The starting design was a nanobody (VHH) of 115 residues, directed at a HIT family protein from a Nitrospirota bacterium.

Target sequence: MNDTIRKFGYPDSTVKEFTNWIILLRPHQLTLGSLVLVCKEPATAFSAVSTEAFAELRQVTTQVERGLQGAFRYDKINYLMLMMVDPHVHFHVVPRYGQERTFEGQKFYDYAWPGPPDFSRGNQTTEETNRAILAHLKAFY

Starting nanobody: QVQLVESGGALVQPGGSLRLSCAASGFTSPIEHMRWYRQAPGKEREWVAGMFAKSGKKSYEDSVKGRFTISRDDARNTVYLQMNSLKPEDTAVYYCNVFARDVYWGQGTQVTVSS

In silico complex, binder last:
Amino acid sequence: MNDTIRKFGYPDSTVKEFTNWIILLRPHQLTLGSLVLVCKEPATAFSAVSTEAFAELRQVTTQVERGLQGAFRYDKINYLMLMMVDPHVHFHVVPRYGQERTFEGQKFYDYAWPGPPDFSRGNQTTEETNRAILAHLKAFY
Amino acid sequence: QVQLVESGGALVQPGGSLRLSCAASGFTSPIEHMRWYRQAPGKEREWVAGMFAKSGKKSYEDSVKGRFTISRDDARNTVYLQMNSLKPEDTAVYYCNVFARDVYWGQGTQVTVSS
Repeated sequence: MNDTIRKFGYPDSTVKEFTNWIILLRPHQLTLGSLVLVCKEPATAFSAVSTEAFAELRQVTTQVERGLQGAFRYDKINYLMLMMVDPHVHFHVVPRYGQERTFEGQKFYDYAWPGPPDFSRGNQTTEETNRAILAHLKAFY
Repeated sequence: QVQLVESGGALVQPGGSLRLSCAASGFTSPIEHMRWYRQAPGKEREWVAGMFAKSGKKSYEDSVKGRFTISRDDARNTVYLQMNSLKPEDTAVYYCNVFARDVYWGQGTQVTVSS
């Protein structure tokens, strides 16, 4: 279990765990349902990920997309591999919305739509709201 | 070990009322959220109502606001869904869902609203 996984709050933030990948709730909700998809391997370069982990990514991304669509009905989805601070292979998974969304009484915005995600602008959420988002996502996995 | 048992589903006429119950047992972690979901044949599961255990804050899907009420009886460790002014489109299997470190589901209870 690499340090990037722990930094994103494993195990408490876990939406779904696979053999080679983990889907975690992103603590700062860029958009509603923002996730981190982390490879369990110690690899720090995308090309160094195993054949097995690459193969599994088909199933993993299918489930990410179905779960997020069921939970939040996003308009578009973005996968961003940056790895500037956290060195292990991971994607920020950002559902995108052309209009505001309401989740359990709170409004969520996609401030950068239709442009690329802006990591400096996100939705303010409490711990309670993040736990509610996590629980709702897990209901679709 | 953990059990959620729904009851109260029935056949009712439009405009009728039902109260669903979800008896919870076997939890070792504190319950954080209690929710009702429903699924009609051939459709995706959808969220209906939710309640935060600590704050007691309640929320509802737009189509049920003003008609449905979620509640909890801590002494009986039971979650309720009071459903009033029922419509044919409310016909579904209703599932109790509890978050306590992980997500747990009941088996579902059938609600049918038909003339």

Residues are numbered sequentially along each chain, not by an antibody scheme. All structures and outcomes described here were computed, and none was measured in a laboratory.

The nanobody lay along a target helix running from Glu128 to Phe140. Its framework residues Tyr37, Trp47 and Trp105 rested on the helix's later turns, around His136 and Ala139. From CDR1, Glu32 formed a salt bridge with the target's Arg131, His33 lay against Arg131 and Ala132, and Arg35 reached both the backbone of Ala132 and the loop residue Glu104. From CDR2, Phe52 and Ser55 met the target's Glu128. In CDR3, Phe99 covered the middle of the helix, while Arg101 and Asp102 paired with the target's Asp12 and Lys138, respectively.

## Mutant 1: an acid in CDR1

His33→Asp was predicted to diminish binding. The histidine had rested against the target's Arg131 and Ala132, whereas the aspartate brought a negative charge close to the target's Glu104. Repulsion, together with loss of the ring's contact surface, probably explained the result. The starting design remained the running best.

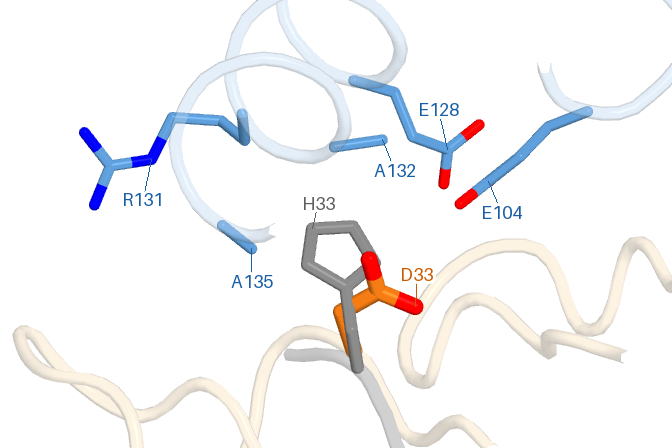
His33→Asp near the target's Glu104, Glu128, Arg131, Ala132 and Ala135, with the old side chain in gray, the new one in orange and target residues in blue. Here and below, any dashes link polar atoms that lie close in one sampled model; the text counts only contacts that most of the models share.

## Mutant 2: proline in CDR3

The predicted effect of Val103→Pro was strongly negative. The valine had leaned on the target's Lys138, and the mutant could not be placed reliably on the target. Proline restricts the backbone and may have disturbed CDR3 in this setting. The edit was not kept.

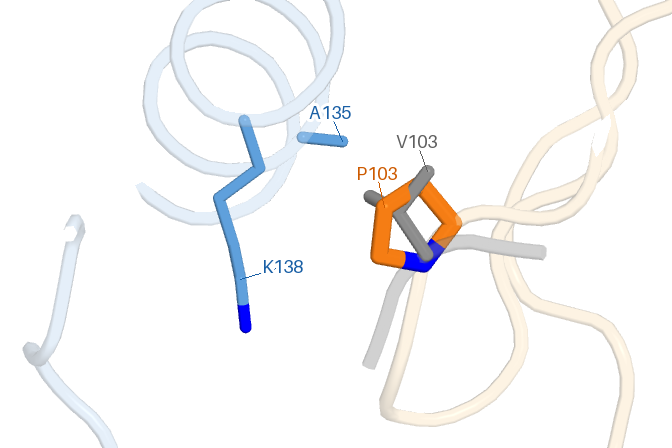
Val103→Pro beside the target's Ala135 and Lys138.

## Mutant 3: an amide in CDR2

Phe52→Asn gave a better predicted binder. The phenyl ring had lain against the target's Glu128 and Ala132 with no polar group to offer, while the asparagine donated a hydrogen bond to Glu128. A donor apparently suited this acidic spot, even though the binder's Ser55 lost its own hydrogen bond to Glu128 and His33 lost contact with the target's Arg131. This mutant became the running best.

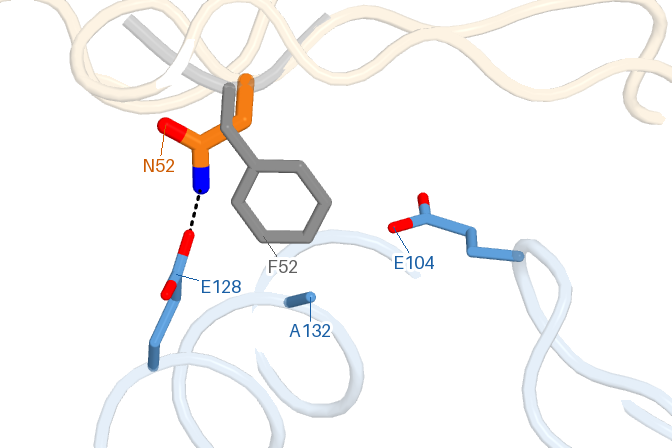
Phe52→Asn among the target's Glu104, Glu128 and Ala132.

## Mutant 4: edits across CDR1 and CDR2

His33→Glu/Arg35→Tyr/Ser55→Arg was expected to reduce affinity sharply, and no dependable binding mode emerged. His33 had covered the target's Ala132 and Ala135, and Ser55 had only grazed Glu128. Arg35 had bridged to the target's Glu104, hydrogen-bonded to the Ala132 backbone and touched His136. Removing that cation while adding an acid nearby plausibly clashed with Glu104, but no single edit could be blamed. The set was discarded.

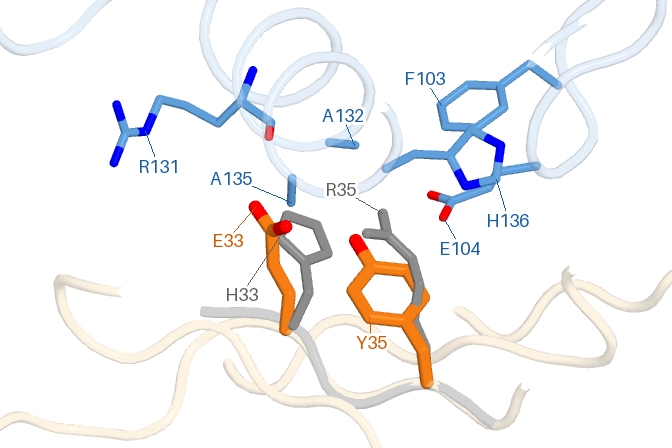
Arg35→Tyr and His33→Glu, laid onto the earlier design's pose, with the target's Phe103, Glu104, Arg131, Ala132, Ala135 and His136.

## Mutant 5: a shorter side chain in CDR2

Lys57→Ser made a much poorer predicted binder. The lysine had only brushed the target's Glu104, and the serine made no lasting contact. So small a change in contacts did not explain the size of the loss, though positive charge near Glu104 may have helped at a distance. Lys57 stayed.

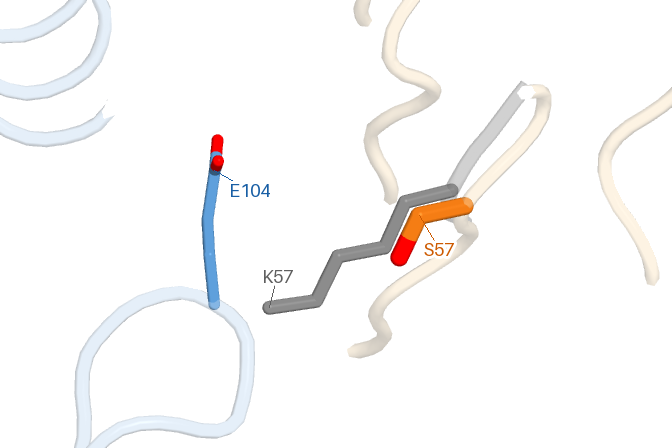
Lys57→Ser near the target's Glu104.

## Mutant 6: a hydroxyl in CDR1

Glu32→Ser was predicted to diminish binding greatly. The glutamate had formed a salt bridge with the target's Arg131, and without it the nanobody's placement became uncertain. Serine is short and neutral, so the loss of that charge pair was the likely cause. Glu32 was retained.

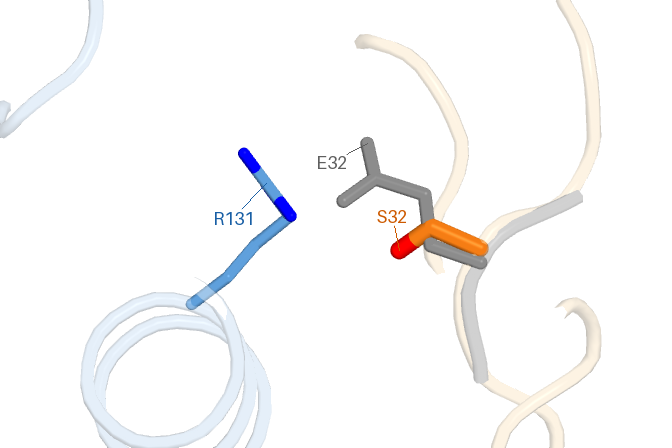
Glu32→Ser facing the target's Arg131.

## Mutant 7: proline alongside Asn52

Val103→Pro, now made in the Asn52 design, had a negative predicted effect. The proline touched the target's Lys138 as the valine had, but the binder's Phe99 lost contact with the target's Arg131. This suggested a shift in CDR3 that brought no gain here. The running best was unchanged.

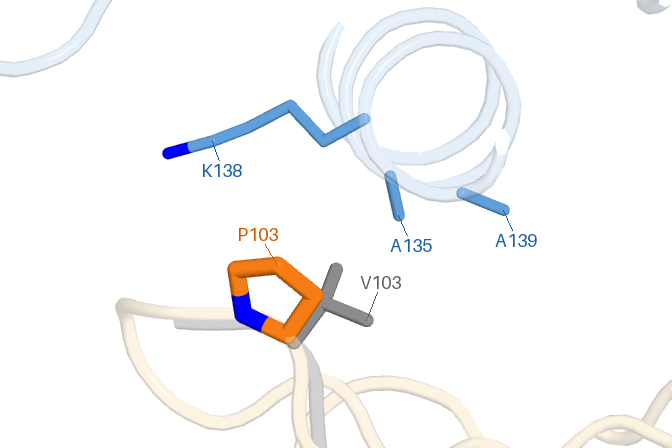
Val103→Pro with the target's Ala135, Lys138 and Ala139.

## Mutant 8: edits across CDR1 and CDR3

For His33→Phe/Asn97→Asp/Phe99→Leu, the predicted effect was heavily negative, with no trustworthy model of the complex. His33 had lain over the target's Ala132 and Ala135, Phe99 had spanned Arg131, Ala135 and Lys138, and Asn97 had been at the fringe of Ala139. Altering both rings on the helix may have spoiled the fit, as might the added charge, but these effects could not be separated. None of the edits was kept.

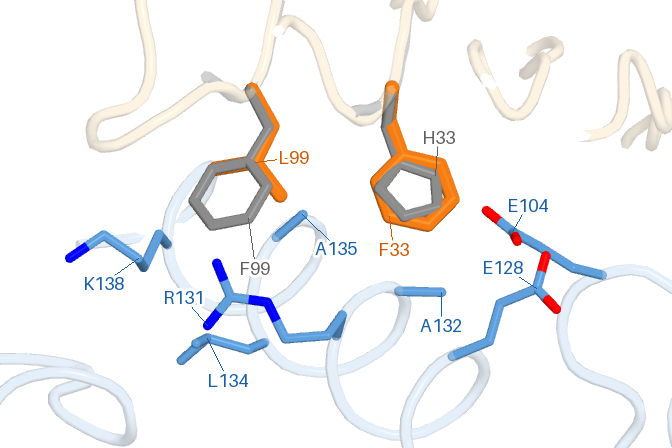
His33→Phe and Phe99→Leu, laid onto the earlier design's pose, with the target's Glu104, Glu128, Arg131, Ala132, Leu134, Ala135 and Lys138.

## Mutant 9: an edit in each CDR

Glu32→Gln/Ser59→His/Asn97→Gly was expected to reduce affinity severely, and its position on the target was unresolved. Glutamine removed the charge that had paired with the target's Arg131, histidine added bulk where Ser59 had met Glu104, and glycine replaced a side chain that had scarcely reached Ala139. The result agreed with a need for an acid at binder position 32, although the other edits could have contributed. The Asn52 design remained the running best.

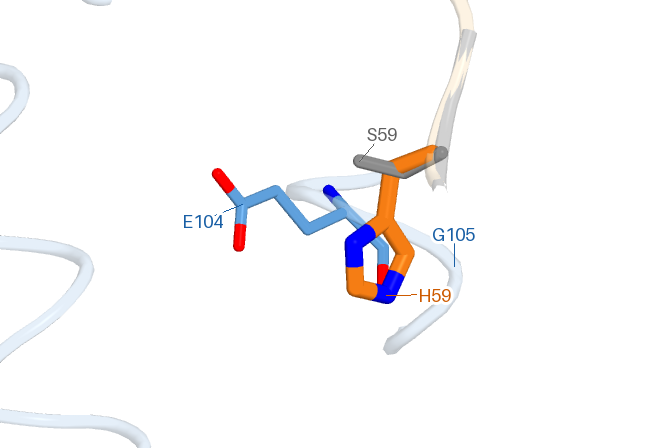
Ser59→His, laid onto the earlier design's pose, beside the target's Glu104 and Gly105.

## Mutant 10: edits across CDR2 and CDR3

Asn52→Arg/Asp102→Glu/Val103→Pro was predicted to boost binding. Where the asparagine had hydrogen-bonded to the target's Glu128, the arginine formed salt bridges with both Glu104 and Glu128 and a hydrogen bond with Thr129. Asp102 had by then been only marginally in touch with the target's Lys138, and the longer glutamate made a salt bridge to it. Pro103 also lay against Lys138. Elsewhere, the binder's Arg101 regained its pairing with the target's Asp12, while Phe99 lost Arg131.

Since proline alone had been unfavorable, the new charge pairs probably outweighed its cost or changed its setting. The gain could not be assigned to one edit, and all three passed into the running best.

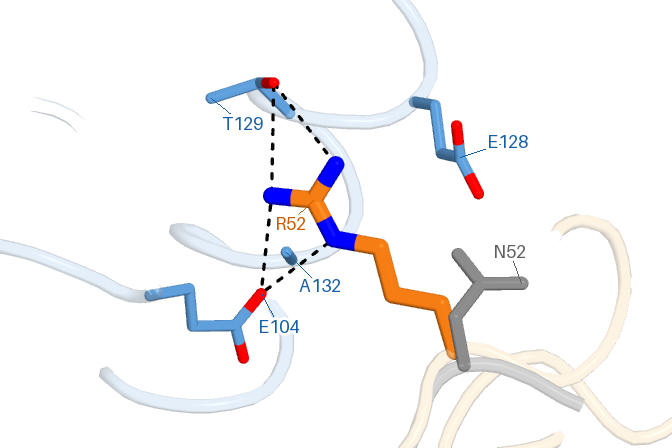
Asn52→Arg among the target's Glu104, Glu128, Thr129 and Ala132.

## Mutant 11: a branched side chain in CDR2

Lys58→Ile was expected to enhance affinity. Neither side chain made a persistent contact with the target, so the contacts did not explain the gain. Isoleucine favors extended backbone and might have steadied this stretch of CDR2. The edit was carried forward in the new running best.

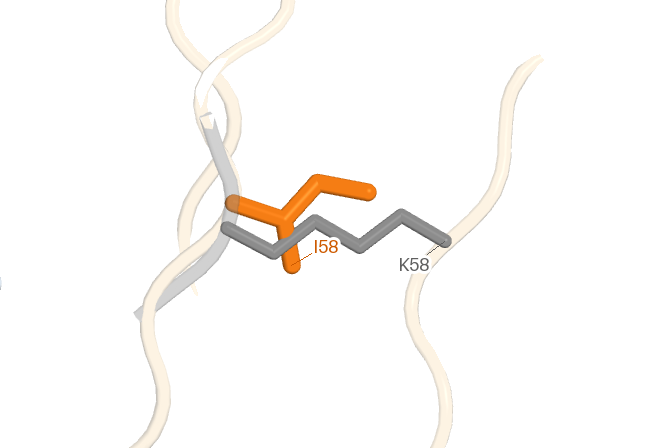
Lys58→Ile, with no target residue close enough to be drawn.

## Mutant 12: a ring in CDR1

Ser29→Tyr left predicted binding about the same. Both residues stayed clear of the target, and the salt bridge between the binder's Arg101 and the target's Asp12 disappeared without evident cost. The edit was not adopted.

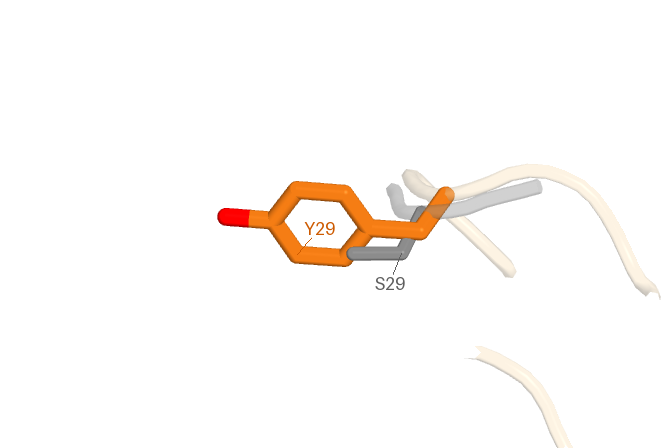
Ser29→Tyr, with no target residue near enough to appear.

## Mutant 13: one base for another

The predicted effect of Lys54→Arg was essentially neutral. Either side chain only skimmed the target's Glu128, and the charge was conserved. The binder's Arg101 again lost the target's Asp12, suggesting that this pairing mattered little. The running best kept Lys54.

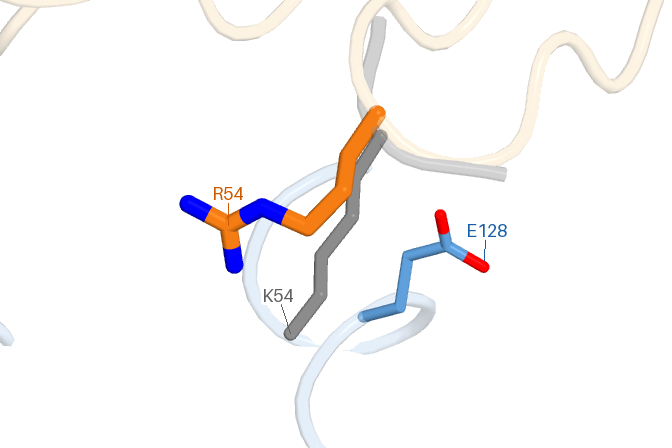
Lys54→Arg near the target's Glu128.

## Mutant 14: a larger ring on the helix

His33→Tyr yielded a poorer predicted binder. Like the histidine, the tyrosine lay against the target's Arg131, Ala132 and Ala135 and hydrogen-bonded to the Ala132 backbone. However, the binder's Arg52 and Ser55 lost their hydrogen bonds to the target's Thr129 and Glu128, respectively, and Arg101 lost Asp12. The larger ring may have preserved its own contacts at the expense of its CDR2 neighbors. His33 stayed.

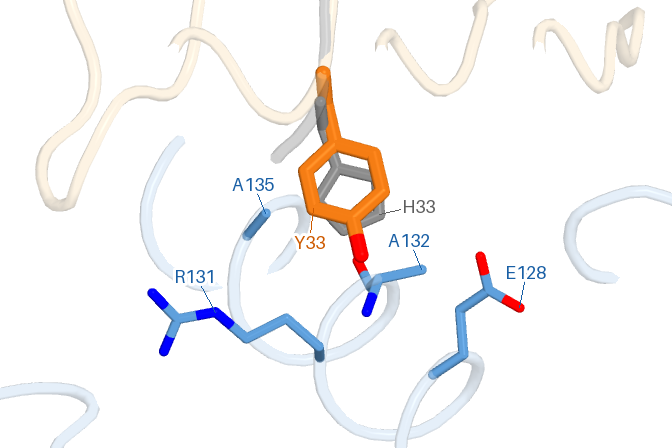
His33→Tyr with the target's Glu128, Arg131, Ala132 and Ala135.

## Mutant 15: a short acid in CDR2

Arg52→Asp was predicted to diminish binding drastically, leaving no credible docked arrangement. The arginine had linked the target's Glu104 and Glu128 and hydrogen-bonded to Thr129. Aspartate could not supply those salt bridges and was presumably repelled by both glutamates. The edit was dropped.

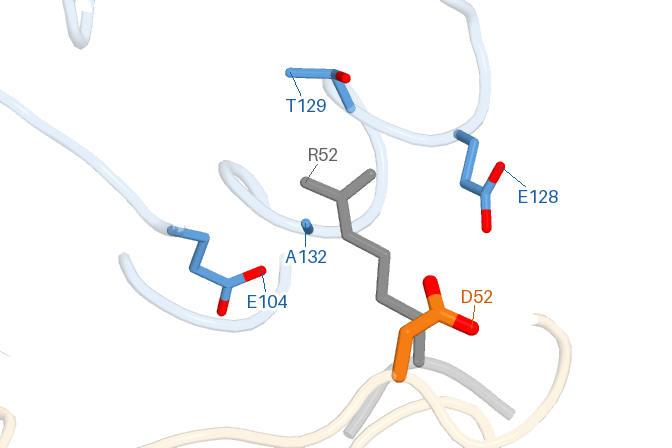
Arg52→Asp among the target's Glu104, Glu128, Thr129 and Ala132.

## Mutant 16: a phenol in CDR2

With Arg52→Tyr, the predicted effect was negative. The tyrosine hydrogen-bonded to the target's Glu104 and nestled against Glu104, Glu128 and Ala132, and the binder's Trp47 gained contact with Glu104. These contacts apparently fell short of replacing the arginine's salt bridges and its bond to Thr129. Arg52 remained.

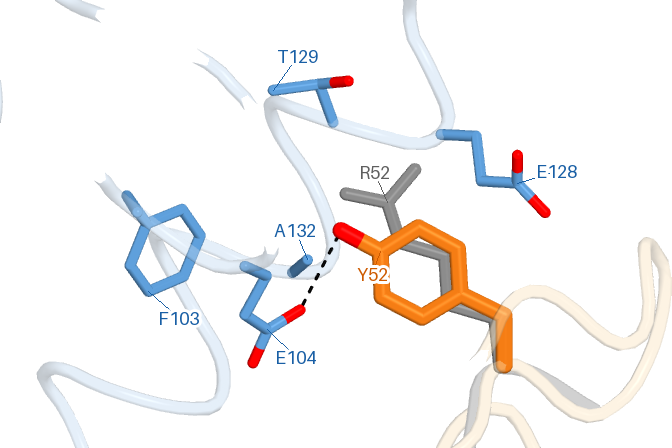
Arg52→Tyr with the target's Phe103, Glu104, Glu128, Thr129 and Ala132.

## Mutant 17: a longer acid in CDR2

Arg52→Glu produced a far poorer predicted binder, again without a reliable placement. Glutamate had more reach than aspartate, but it too put negative charge where the arginine had joined the target's Glu104 and Glu128. Charge therefore seemed to matter more than length here. The running best was unchanged.

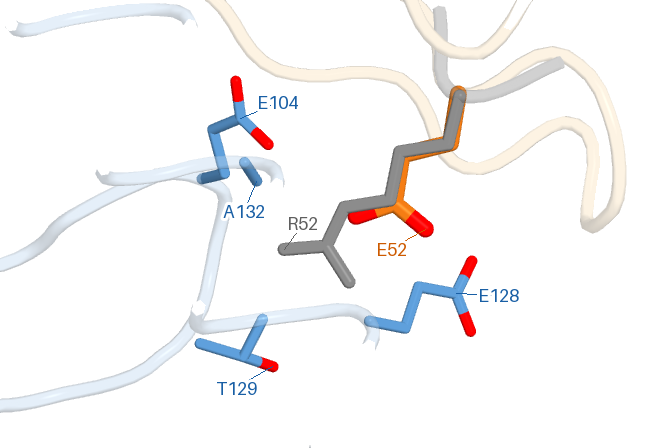
Arg52→Glu among the target's Glu104, Glu128, Thr129 and Ala132.

The best design overall was mutant 11, which differed from the start by Phe52→Arg/Lys58→Ile/Asp102→Glu/Val103→Pro. It was a far better predicted binder than the starting design, and its interface was modelled with confidence.

Final nanobody: QVQLVESGGALVQPGGSLRLSCAASGFTSPIEHMRWYRQAPGKEREWVAGMRAKSGKISYEDSVKGRFTISRDDARNTVYLQMNSLKPEDTAVYYCNVFAREPYWGQGTQVTVSS

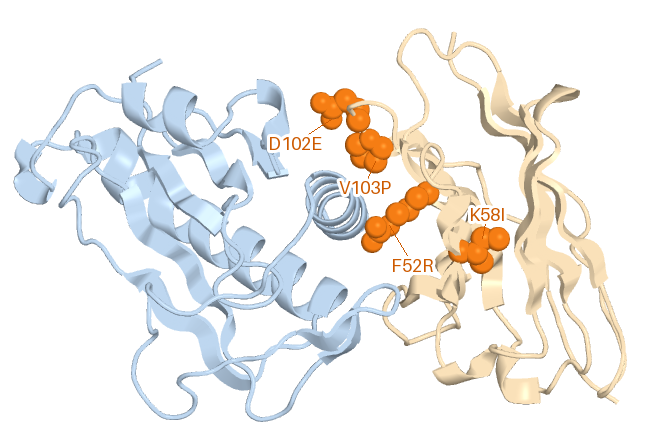
The whole final complex, with the target in pale blue, the binder in pale orange and the side chains that differ from the start as orange spheres.

Taken together, the predictions favored matching the charges around the target's helix. The target's Glu104 and Glu128 called for a long cation at binder position 52: arginine did better than tyrosine, asparagine did better than phenylalanine, and acids fared very badly. Arg35 and Lys57 also faced the target's Glu104, and the lysine mattered more than its light initial contact implied. The target's Arg131 called for the binder's Glu32, and its Lys138 was met by Glu102, whose individual contribution was not isolated.

Along the helix, the favored design kept His33 and Phe99 over the target's Ala132 and Ala135, with framework Tyr37, Trp47 and Trp105 around His136 and Ala139, although those framework residues were never varied. Ile58 helped without steady target contact, and Pro103 was accepted only in company with other edits. The predictions argued against acids at binder positions 33 and 52, a larger ring at 33, and loss of charge at 32 or 57.